Biochemist: How does a nanobody cover exposed hydrophobic side chains on a largely helical surface while accommodating the charges around them? That is the problem at this site on an SMI1/KNR4 family protein from Bacillaceae.

The target is: MQAIWAEDNMGISLESATDTTVREAEERLGVVLPLTYVALVKVQNGGSLTANAVPSPSQDIQEPYIEVEELFGIGNGGIYDSPYLIKEWDLPAGIVLFSRTGHSWLAFDYRQTKENPPIVYFEVDAETMEYPLADHFDAFLEMLYVEEGEEWEDADDEDEILTHQAFESINERKE

The starting nanobody is: DVQLVESGGGLVQPGGSLRLSCAASESLSGFSVMAWYRQGPGEQRELVAVIVGDDAADYADSVKGRFTISRDNAKNMVYLLMSNLRPEDTAVYYCNRGSRRPWGQGTQVTVSS

Modelled complex:
């Protein structure tokens, strides 16, 4: 069985999550964290996942997938940074940020609930674009897959930006 | 898609044990979320236990320490071992892949003296 956390995460700085850690986080953030997120952080409190991509939620997004470089753990440097990052990046109040890739964010959307939040994706550029991604965190986890992006031309011959924008992330293009 | 069939429910006395089974019609990916839910009379369906992959499990507070979720990927099975059962555990129990799939018929657990 493939491990859910990537192998090179053992040097992460956040302390292991416990039932006490979770209860304190829920009190501090005023929310109920998803059971599936809690299950993950109790094994390892944040880091990179083995599966690193989900399908794009909208045709307005140029790439066919969204990179998921990491999940934030519970603590400073993790989901506790959400109030600061929300202000810094002009994101909506009432969300908890659990992942970042560049100028893009994944969040638990607590704007309409205190538990079992939907998952939303934000792209921050000249404007902030918001896309619903999944109905709940467990649905988000089921969307994860390994993106093995491969260049059309020989990689050792790349002298231009490749345009293999339509990676069929599933098959055939992997030879 | 994957069909899930629950079994193993029954009538049991308080303090007793039951093992629920969930048979999946095909292999599950390494990141599949498998979960047990329950719905008591006049109540909303609630998440009871979750397993992500083969090693990350957690539980609702009401059942922690008494219930154990496990999976056997070779047999495409997910289990819920319930021990020290209480009358408030009486419910129809459902297995699902996350919270968004069509629900099966479930399996009835009745805890009564």
């Amino acid at each position: 069985m493939q491990a859910i956390w990537a192998e090179d995460n053992m040097g992460i700085s956040l302390e292991s999550a416990t039932d006490t850690t979770v209860r304190e986080a829920e009190e501090r953030l005023g929310v109920v964290l998803p059971l599936t997120y809690v299950a993950l952080v109790k094994v390892q409190n944040g880091g990179s996942l083995t599966a690193n991509a989900v399908p794009s939620p909208s045709q307005d997004i140029q790439e066919p997938y969204i990179e998921v470089e990491e999940l934030f753990g519970i603590g400073n440097g993790g989901i506790y940074d959400s109030p600061y990052l929300i202000k810094e990046w002009d994101l909506p109040a009432g969300i908890v940020l659990f992942s970042r890739t560049g100028h893009s964010w994944l969040a638990f959307d607590y704007r309409q609930t205190k538990e079992n939040p939907p998952i939303v994706y934000f792209e921050v550029d000249a404007e902030t674009m918001e896309y619903p991604l999944a109905d709940h965190f467990d649905a988000f986890l089921e969307m994860l897959y390994v993106e093995e992006g491969e260049e059309w031309e020989d990689a050792d011959d790349e002298d231009e930006i490749l345009t293999h924008q339509a990676f069929e992330s599933i098959n055939e293009r992997k030879e | 898609d994957v069909q899930l069939v629950e079994s193993g429910g029954g009538l049991v006395q308080p303090g007793g044990s039951l093992r629920l089974s969930c048979a999946a019609s095909e292999s599950l990916s390494g990141f599949s979320v498998m979960a047990w839910y329950r719905q008591g009379p006049g109540e909303q369906r609630e998440l009871v236990a979750v397993i992500v992959g083969d090693d990350a499990a957690d539980y609702a507070d009401s059942v922690k320490g008494r219930f154990t979720i496990s999976r056997d990927n070779a047999k495409n099975m997910v289990y819920l071992l319930m021990s020290n059962l209480r009358p408030e555990d009486t419910a129809v129990y459902y297995c699902n892949r996350g919270s968004r799939r069509p629900w099966g018929q479930g399996t009835q657990v009745t805890v009564s003296s």

Structural biologist: All the structures and binding effects we discuss are computed, and none is measured. Numbering is sequential along each chain, with no antibody scheme. Binder F31, V33, V50 and V52 lie against a surface that includes target I4, L35, T36, L40 and L141. Binder D58 and K64 form salt bridges with target K42 and D19, respectively.

Biochemist: What does A57T, in CDR2, do?

Structural biologist: Computed binding goes up sharply, and this mutant becomes the working design. Alanine and threonine both just graze target A39, but binder V33 gains packing against target T36, and binder A56 against target L40. The branched threonine may help indirectly by settling the backbone.

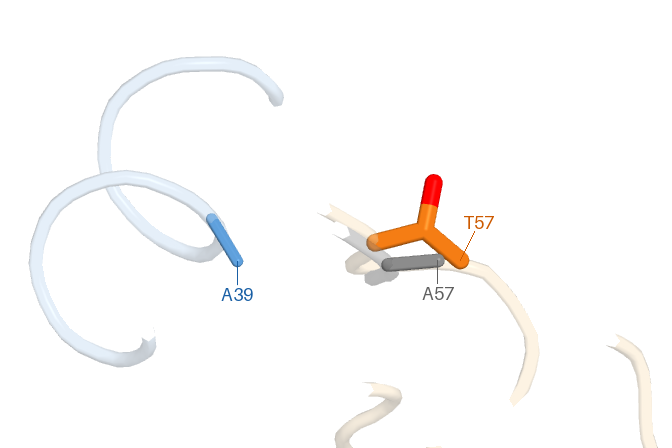
A57T beside target A39, with the old side chain gray, the new one orange and the target blue. Only one of the repeated predictions is pictured each time, with dashes for its possible hydrogen bonds; only those that persist from model to model count as bonds in the text.

Biochemist: And S32R, in CDR1?

Structural biologist: Predicted binding is greatly reduced. Serine only brushes target E142, whereas arginine reaches target I4 and L144 and makes backbone-mediated hydrogen bonds with Q2, E142 and L144. However, binder F31 loses target I4, L49 and A51, and in this mutant the trade apparently does not pay.

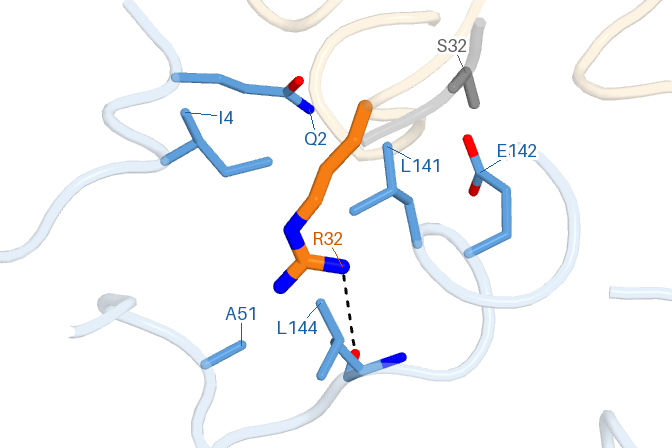
S32R with target Q2, I4, E142 and L144.

Biochemist: What about V33Y/D54I/G98H, one edit in each CDR?

Structural biologist: The modelled interaction gets much weaker, with no reliable placement of the nanobody. In the working design, V33 fits against target T36, D138 and L141, binder D54 rests on target M1, and binder G98 skims target D138 and E142. Tyrosine could crowd the valine's site, but the three effects cannot be separated.

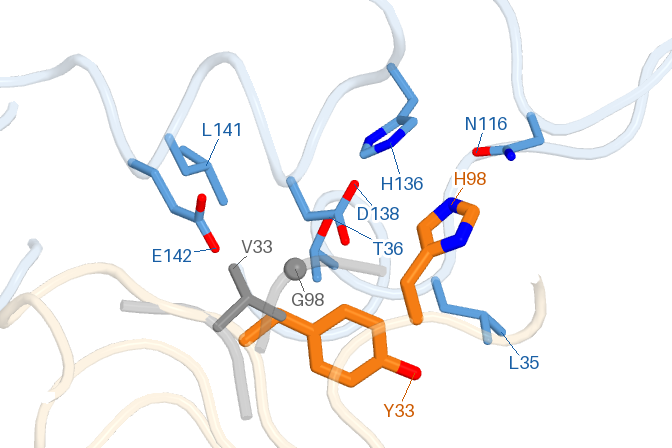
V33Y and G98H with target T36, D138, L141 and E142.

Biochemist: How does G30K fare?

Structural biologist: It is expected to be a far weaker binder. This CDR1 glycine lightly touches target Q2 and I4, and the mutant has no dependable bound structure. Those slight contacts explain little, though the loop may need glycine's flexibility.

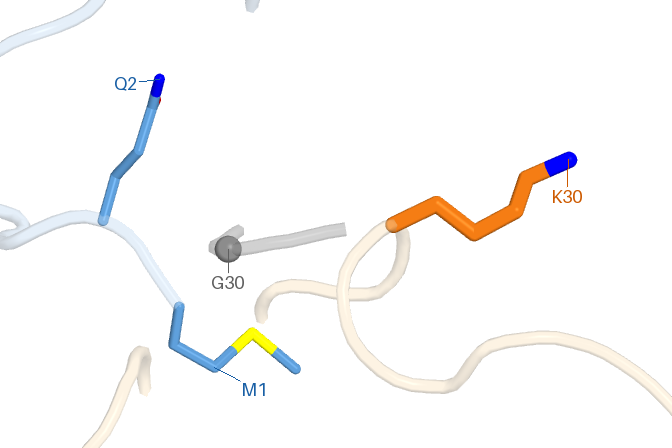
G30K laid onto the earlier pose, near target M1 and Q2.

Biochemist: And G53L, in CDR2?

Structural biologist: Computed binding drops steeply, leaving the binding mode uncertain. This glycine also sits at the edge of target Q2 and I4. Leucine might lack room there or distort the turn.

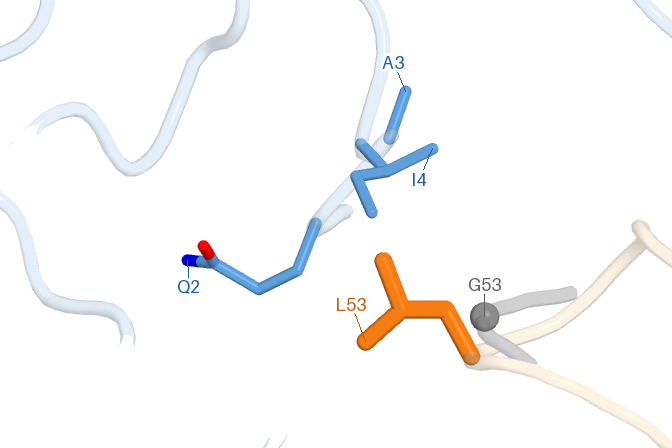
G53L beside target Q2, A3 and I4.

Biochemist: What happens with V33K?

Structural biologist: Predicted binding is much reduced, and no convincing complex emerges. Valine packs against target T36, D138 and L141 while its backbone hydrogen-bonds to target E142. Despite the nearby acids, lysine probably pays too much to fit a long, charged side chain into that space.

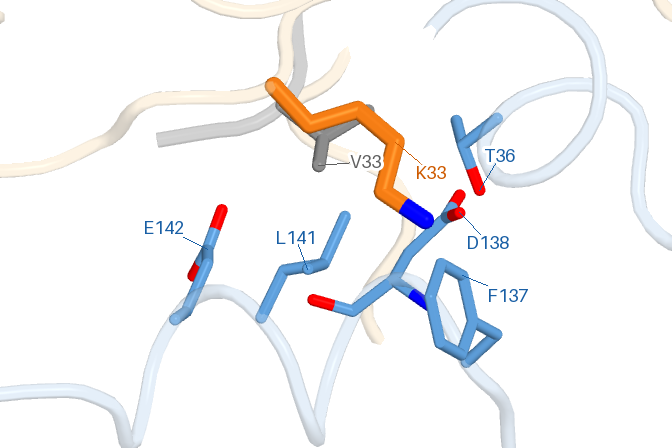
V33K laid onto the earlier pose, with target T36, D138, L141 and E142.

Biochemist: Take D55V/T57I/G98N.

Structural biologist: The modelled interaction gets weaker. Binder V55 packs against target V43, which aspartate only grazed, but binder I57 has no lasting contact and N98 merely brushes target A139. Binder V33 also loses its hydrogen bond to target E142, and binder V50 leaves target L35 and T36. One peripheral gain seems not to cover those central losses.

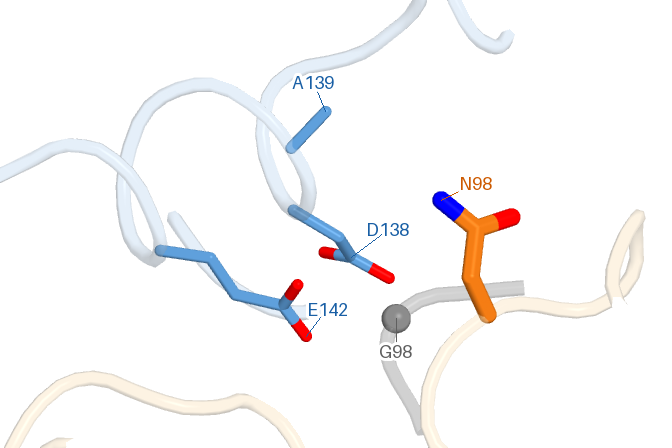
G98N with target D138, A139 and E142.

Biochemist: What about S32I/V50A/D58N?

Structural biologist: Computed binding goes far down, and the new contacts cannot be trusted. Alanine shortens the binder side chain covering target L35 and T36, while asparagine removes the charge paired with target K42. Either could matter, as could the isoleucine in CDR1.

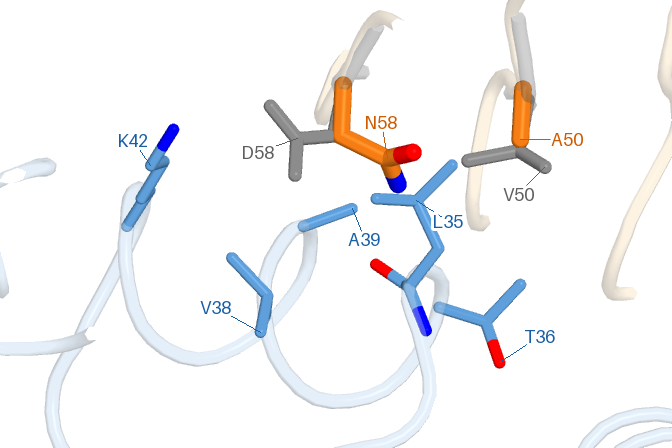
D58N and V50A laid onto the earlier pose, with target L35, T36, A39 and K42.

Biochemist: And R97N, in CDR3?

Structural biologist: This mutant is expected to be a much weaker binder, with no well-defined pose. The arginine forms a salt bridge with target E142 in the working design. Short, neutral asparagine cannot replace that pairing, which plausibly accounts for the loss.

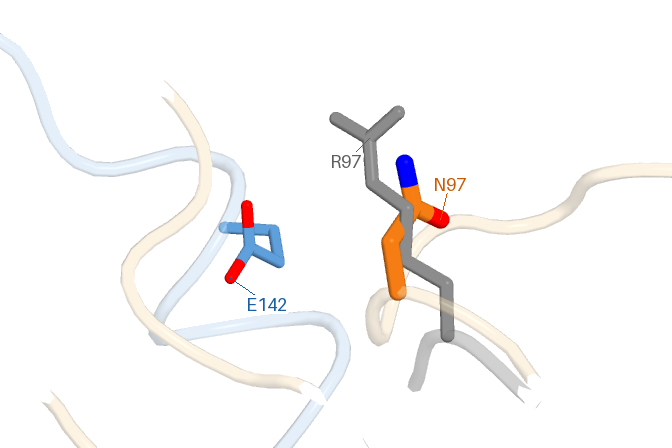
R97N beside target E142.

Biochemist: How does F31D/A56W/D58N compare?

Structural biologist: Predicted binding is severely reduced, and the nanobody's position is unresolved. Binder F31 ordinarily sits among target I4, L49, A51, L141 and L144, a poor environment for aspartate. Tryptophan may overfill the alanine's space against target A39 and L40, and binder position 58 again loses its charge. No single edit can take the blame.

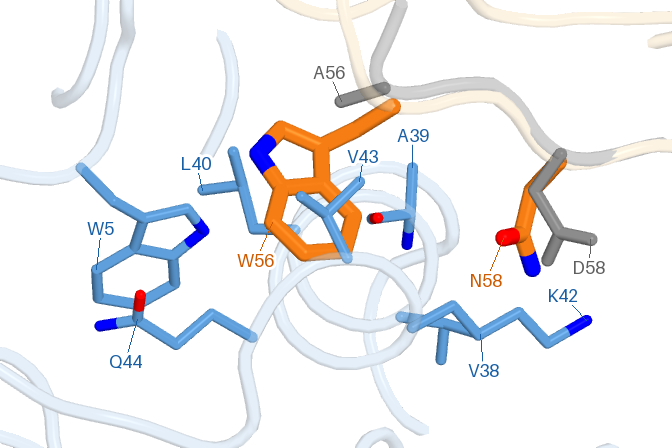
A56W and D58N laid onto the earlier pose, with target A39, L40, K42 and V43.

Biochemist: What does V33W do?

Structural biologist: It makes the modelled interaction far weaker. Tryptophan keeps the valine's packing partners, target T36, D138 and L141, but the nanobody shifts and this position loses its backbone hydrogen bond to target E142. Binder Y37 and R100 gain hydrogen bonds to target D138 and E142, while binder F31 leaves target I4, L49 and A51. Together with the lysine result, this suggests a site suited to something compact and nonpolar.

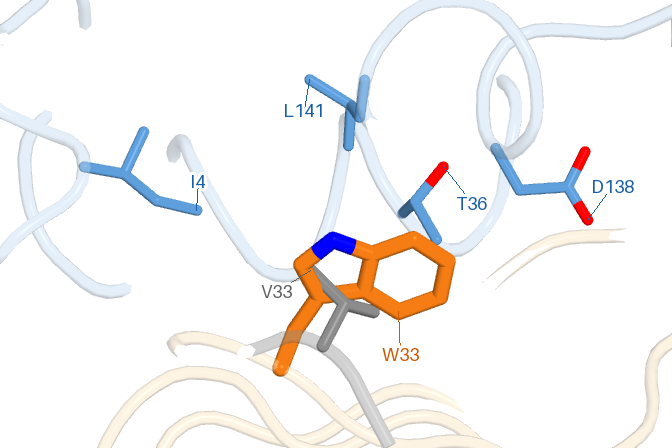
V33W with the old binder laid onto the new pose, near target I4, T36, D138 and L141.

Biochemist: And V50S, in CDR2?

Structural biologist: Computed binding falls a long way, with no credible arrangement of the complex. Valine covers target L35 and T36, and serine is probably too small and polar to do so. That fits the earlier mutant carrying V50A, although only here is the position isolated.

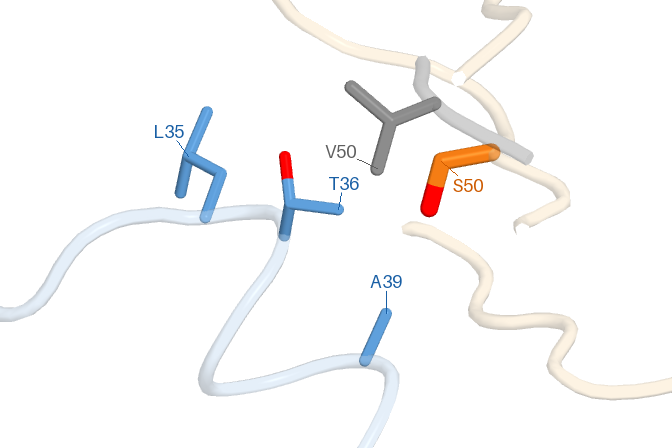
V50S with target L35, T36 and A39.

Biochemist: What about L28I/F31W/G98Y?

Structural biologist: Predicted binding is greatly reduced, and the mutant cannot be placed with confidence. Beforehand, binder L28 has no stable target contact, G98 has only glancing ones, and F31 occupies the hydrophobic patch around target I4 and L144. Tryptophan might be too large there, but the edits are confounded.

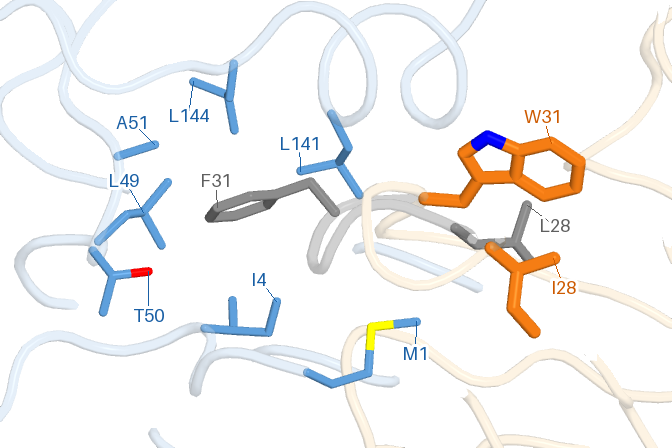
F31W and L28I laid onto the earlier pose, with target I4, L49, A51 and L144.

Biochemist: And S32R/D55V/G98Y?

Structural biologist: Predicted binding is improved, so these edits join A57T in the working design. Where serine only brushed target E142, binder R32 packs against target I4 and L144, hydrogen-bonds to the backbone of target L141 and L144, and bonds to target E142 through its own backbone. Binder Y98 rests against target D138, which glycine hardly reached, while binder V55 makes no steady contact. Binder K64 adds packing on target D19, and binder F31 again gives up target I4, L49 and A51.

S32R alone lowers computed binding, and the other two edits each appear in a mutant predicted to be weaker, so the gain belongs to the combination. Perhaps tyrosine supports a geometry in which arginine can usefully take over from phenylalanine.

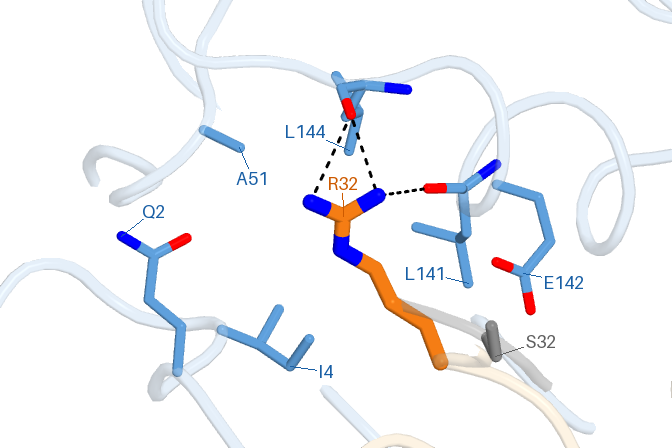
S32R with target I4, L141, E142 and L144.

Biochemist: From there, what does G30K/D54E/D58W do?

Structural biologist: The modelled interaction gets much weaker, and no trustworthy pose remains. In the working design, D58 lies against target L35, V38 and A39 and pairs with target K42. Binder D54 contacts target M1, and binder G30 grazes target E142. Losing the salt bridge could hurt, but G30K is also unfavorable alone in the earlier background.

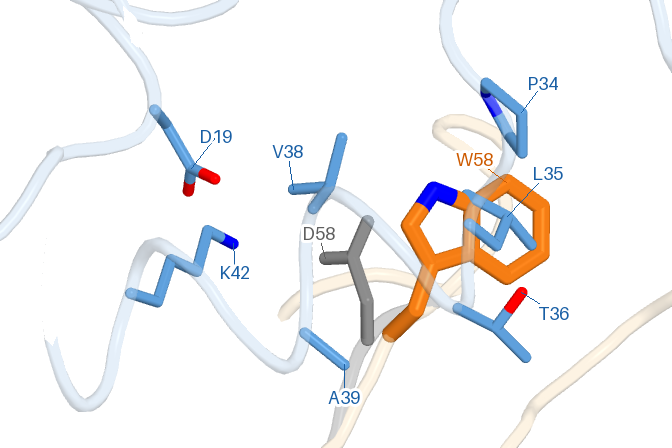
D58W laid onto the earlier pose, with target L35, V38, A39 and K42.

Biochemist: How about F31S/V50K/S99R?

Structural biologist: Computed binding goes down heavily, leaving the contacts uncertain. Binder F31 by now only skims target M1 and E142, and binder S99 just reaches target H136. Placing lysine against target L35 and T36 is therefore my main suspect, though it is not isolated.

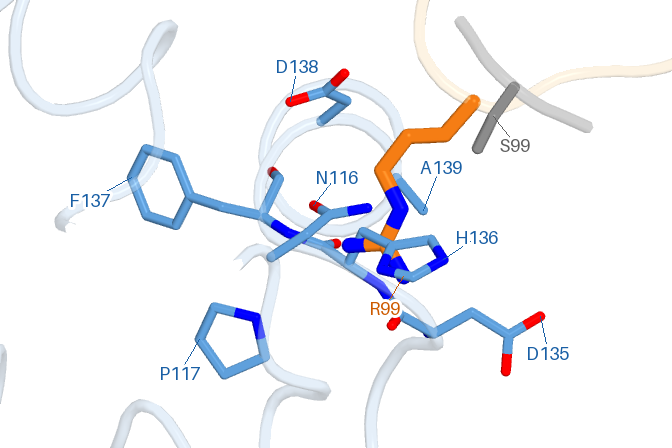
S99R laid onto the earlier pose, near target D135, H136 and D138.

Biochemist: And D58W alone?

Structural biologist: It is expected to be a far weaker binder. Tryptophan removes the aspartate's like-charge approach to target D19, but loses the K42 salt bridge and keeps packing only with target L35. The nanobody shifts, pulling binder V50 off target L35 and T36, and binder V52 off target I4. Both the lost charge and the added bulk may contribute.

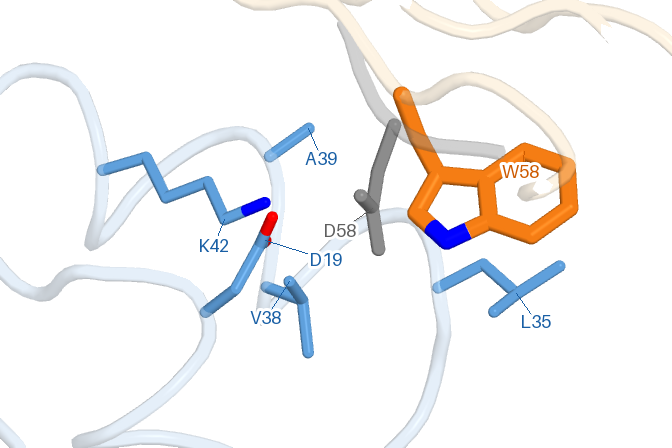
D58W with target D19, L35, V38, A39 and K42.

Biochemist: Which design comes out best overall?

Structural biologist: A57T/S32R/D55V/G98Y. Its predicted binding is greatly improved over the start, with moderate confidence in the modelled interface.

Its sequence is: DVQLVESGGGLVQPGGSLRLSCAASESLSGFRVMAWYRQGPGEQRELVAVIVGDVATDYADSVKGRFTISRDNAKNMVYLLMSNLRPEDTAVYYCNRYSRRPWGQGTQVTVSS

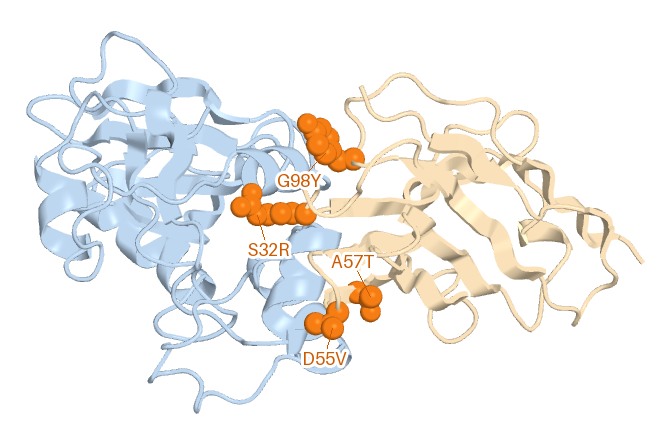
The final complex, with the target pale blue, the binder pale orange and the side chains that differ from the start as orange spheres.

Biochemist: So what does this target want from a binder?

Structural biologist: The predictions favor compact hydrophobic side chains at binder positions 33 and 50, covering target L35, T36 and L141. Binder L47, V52 and A56 extend that surface, though none is edited alone. At the rim, they favor aspartate at binder 58 facing target K42, alongside binder K64 paired with target D19. Threonine is preferred to alanine at binder 57. Arginine at binder 32, reaching target I4 and the backbone around L144, is favored only in the company of binder V55 and Y98.

They also favor keeping binder G30, G53 and R97, although these are not among the main final contacts. The changes to avoid are bulk or positive charge at binder 33, a small polar residue at 50 and tryptophan at 58. A new contact is worth weighing against what it displaces elsewhere in the modelled interface.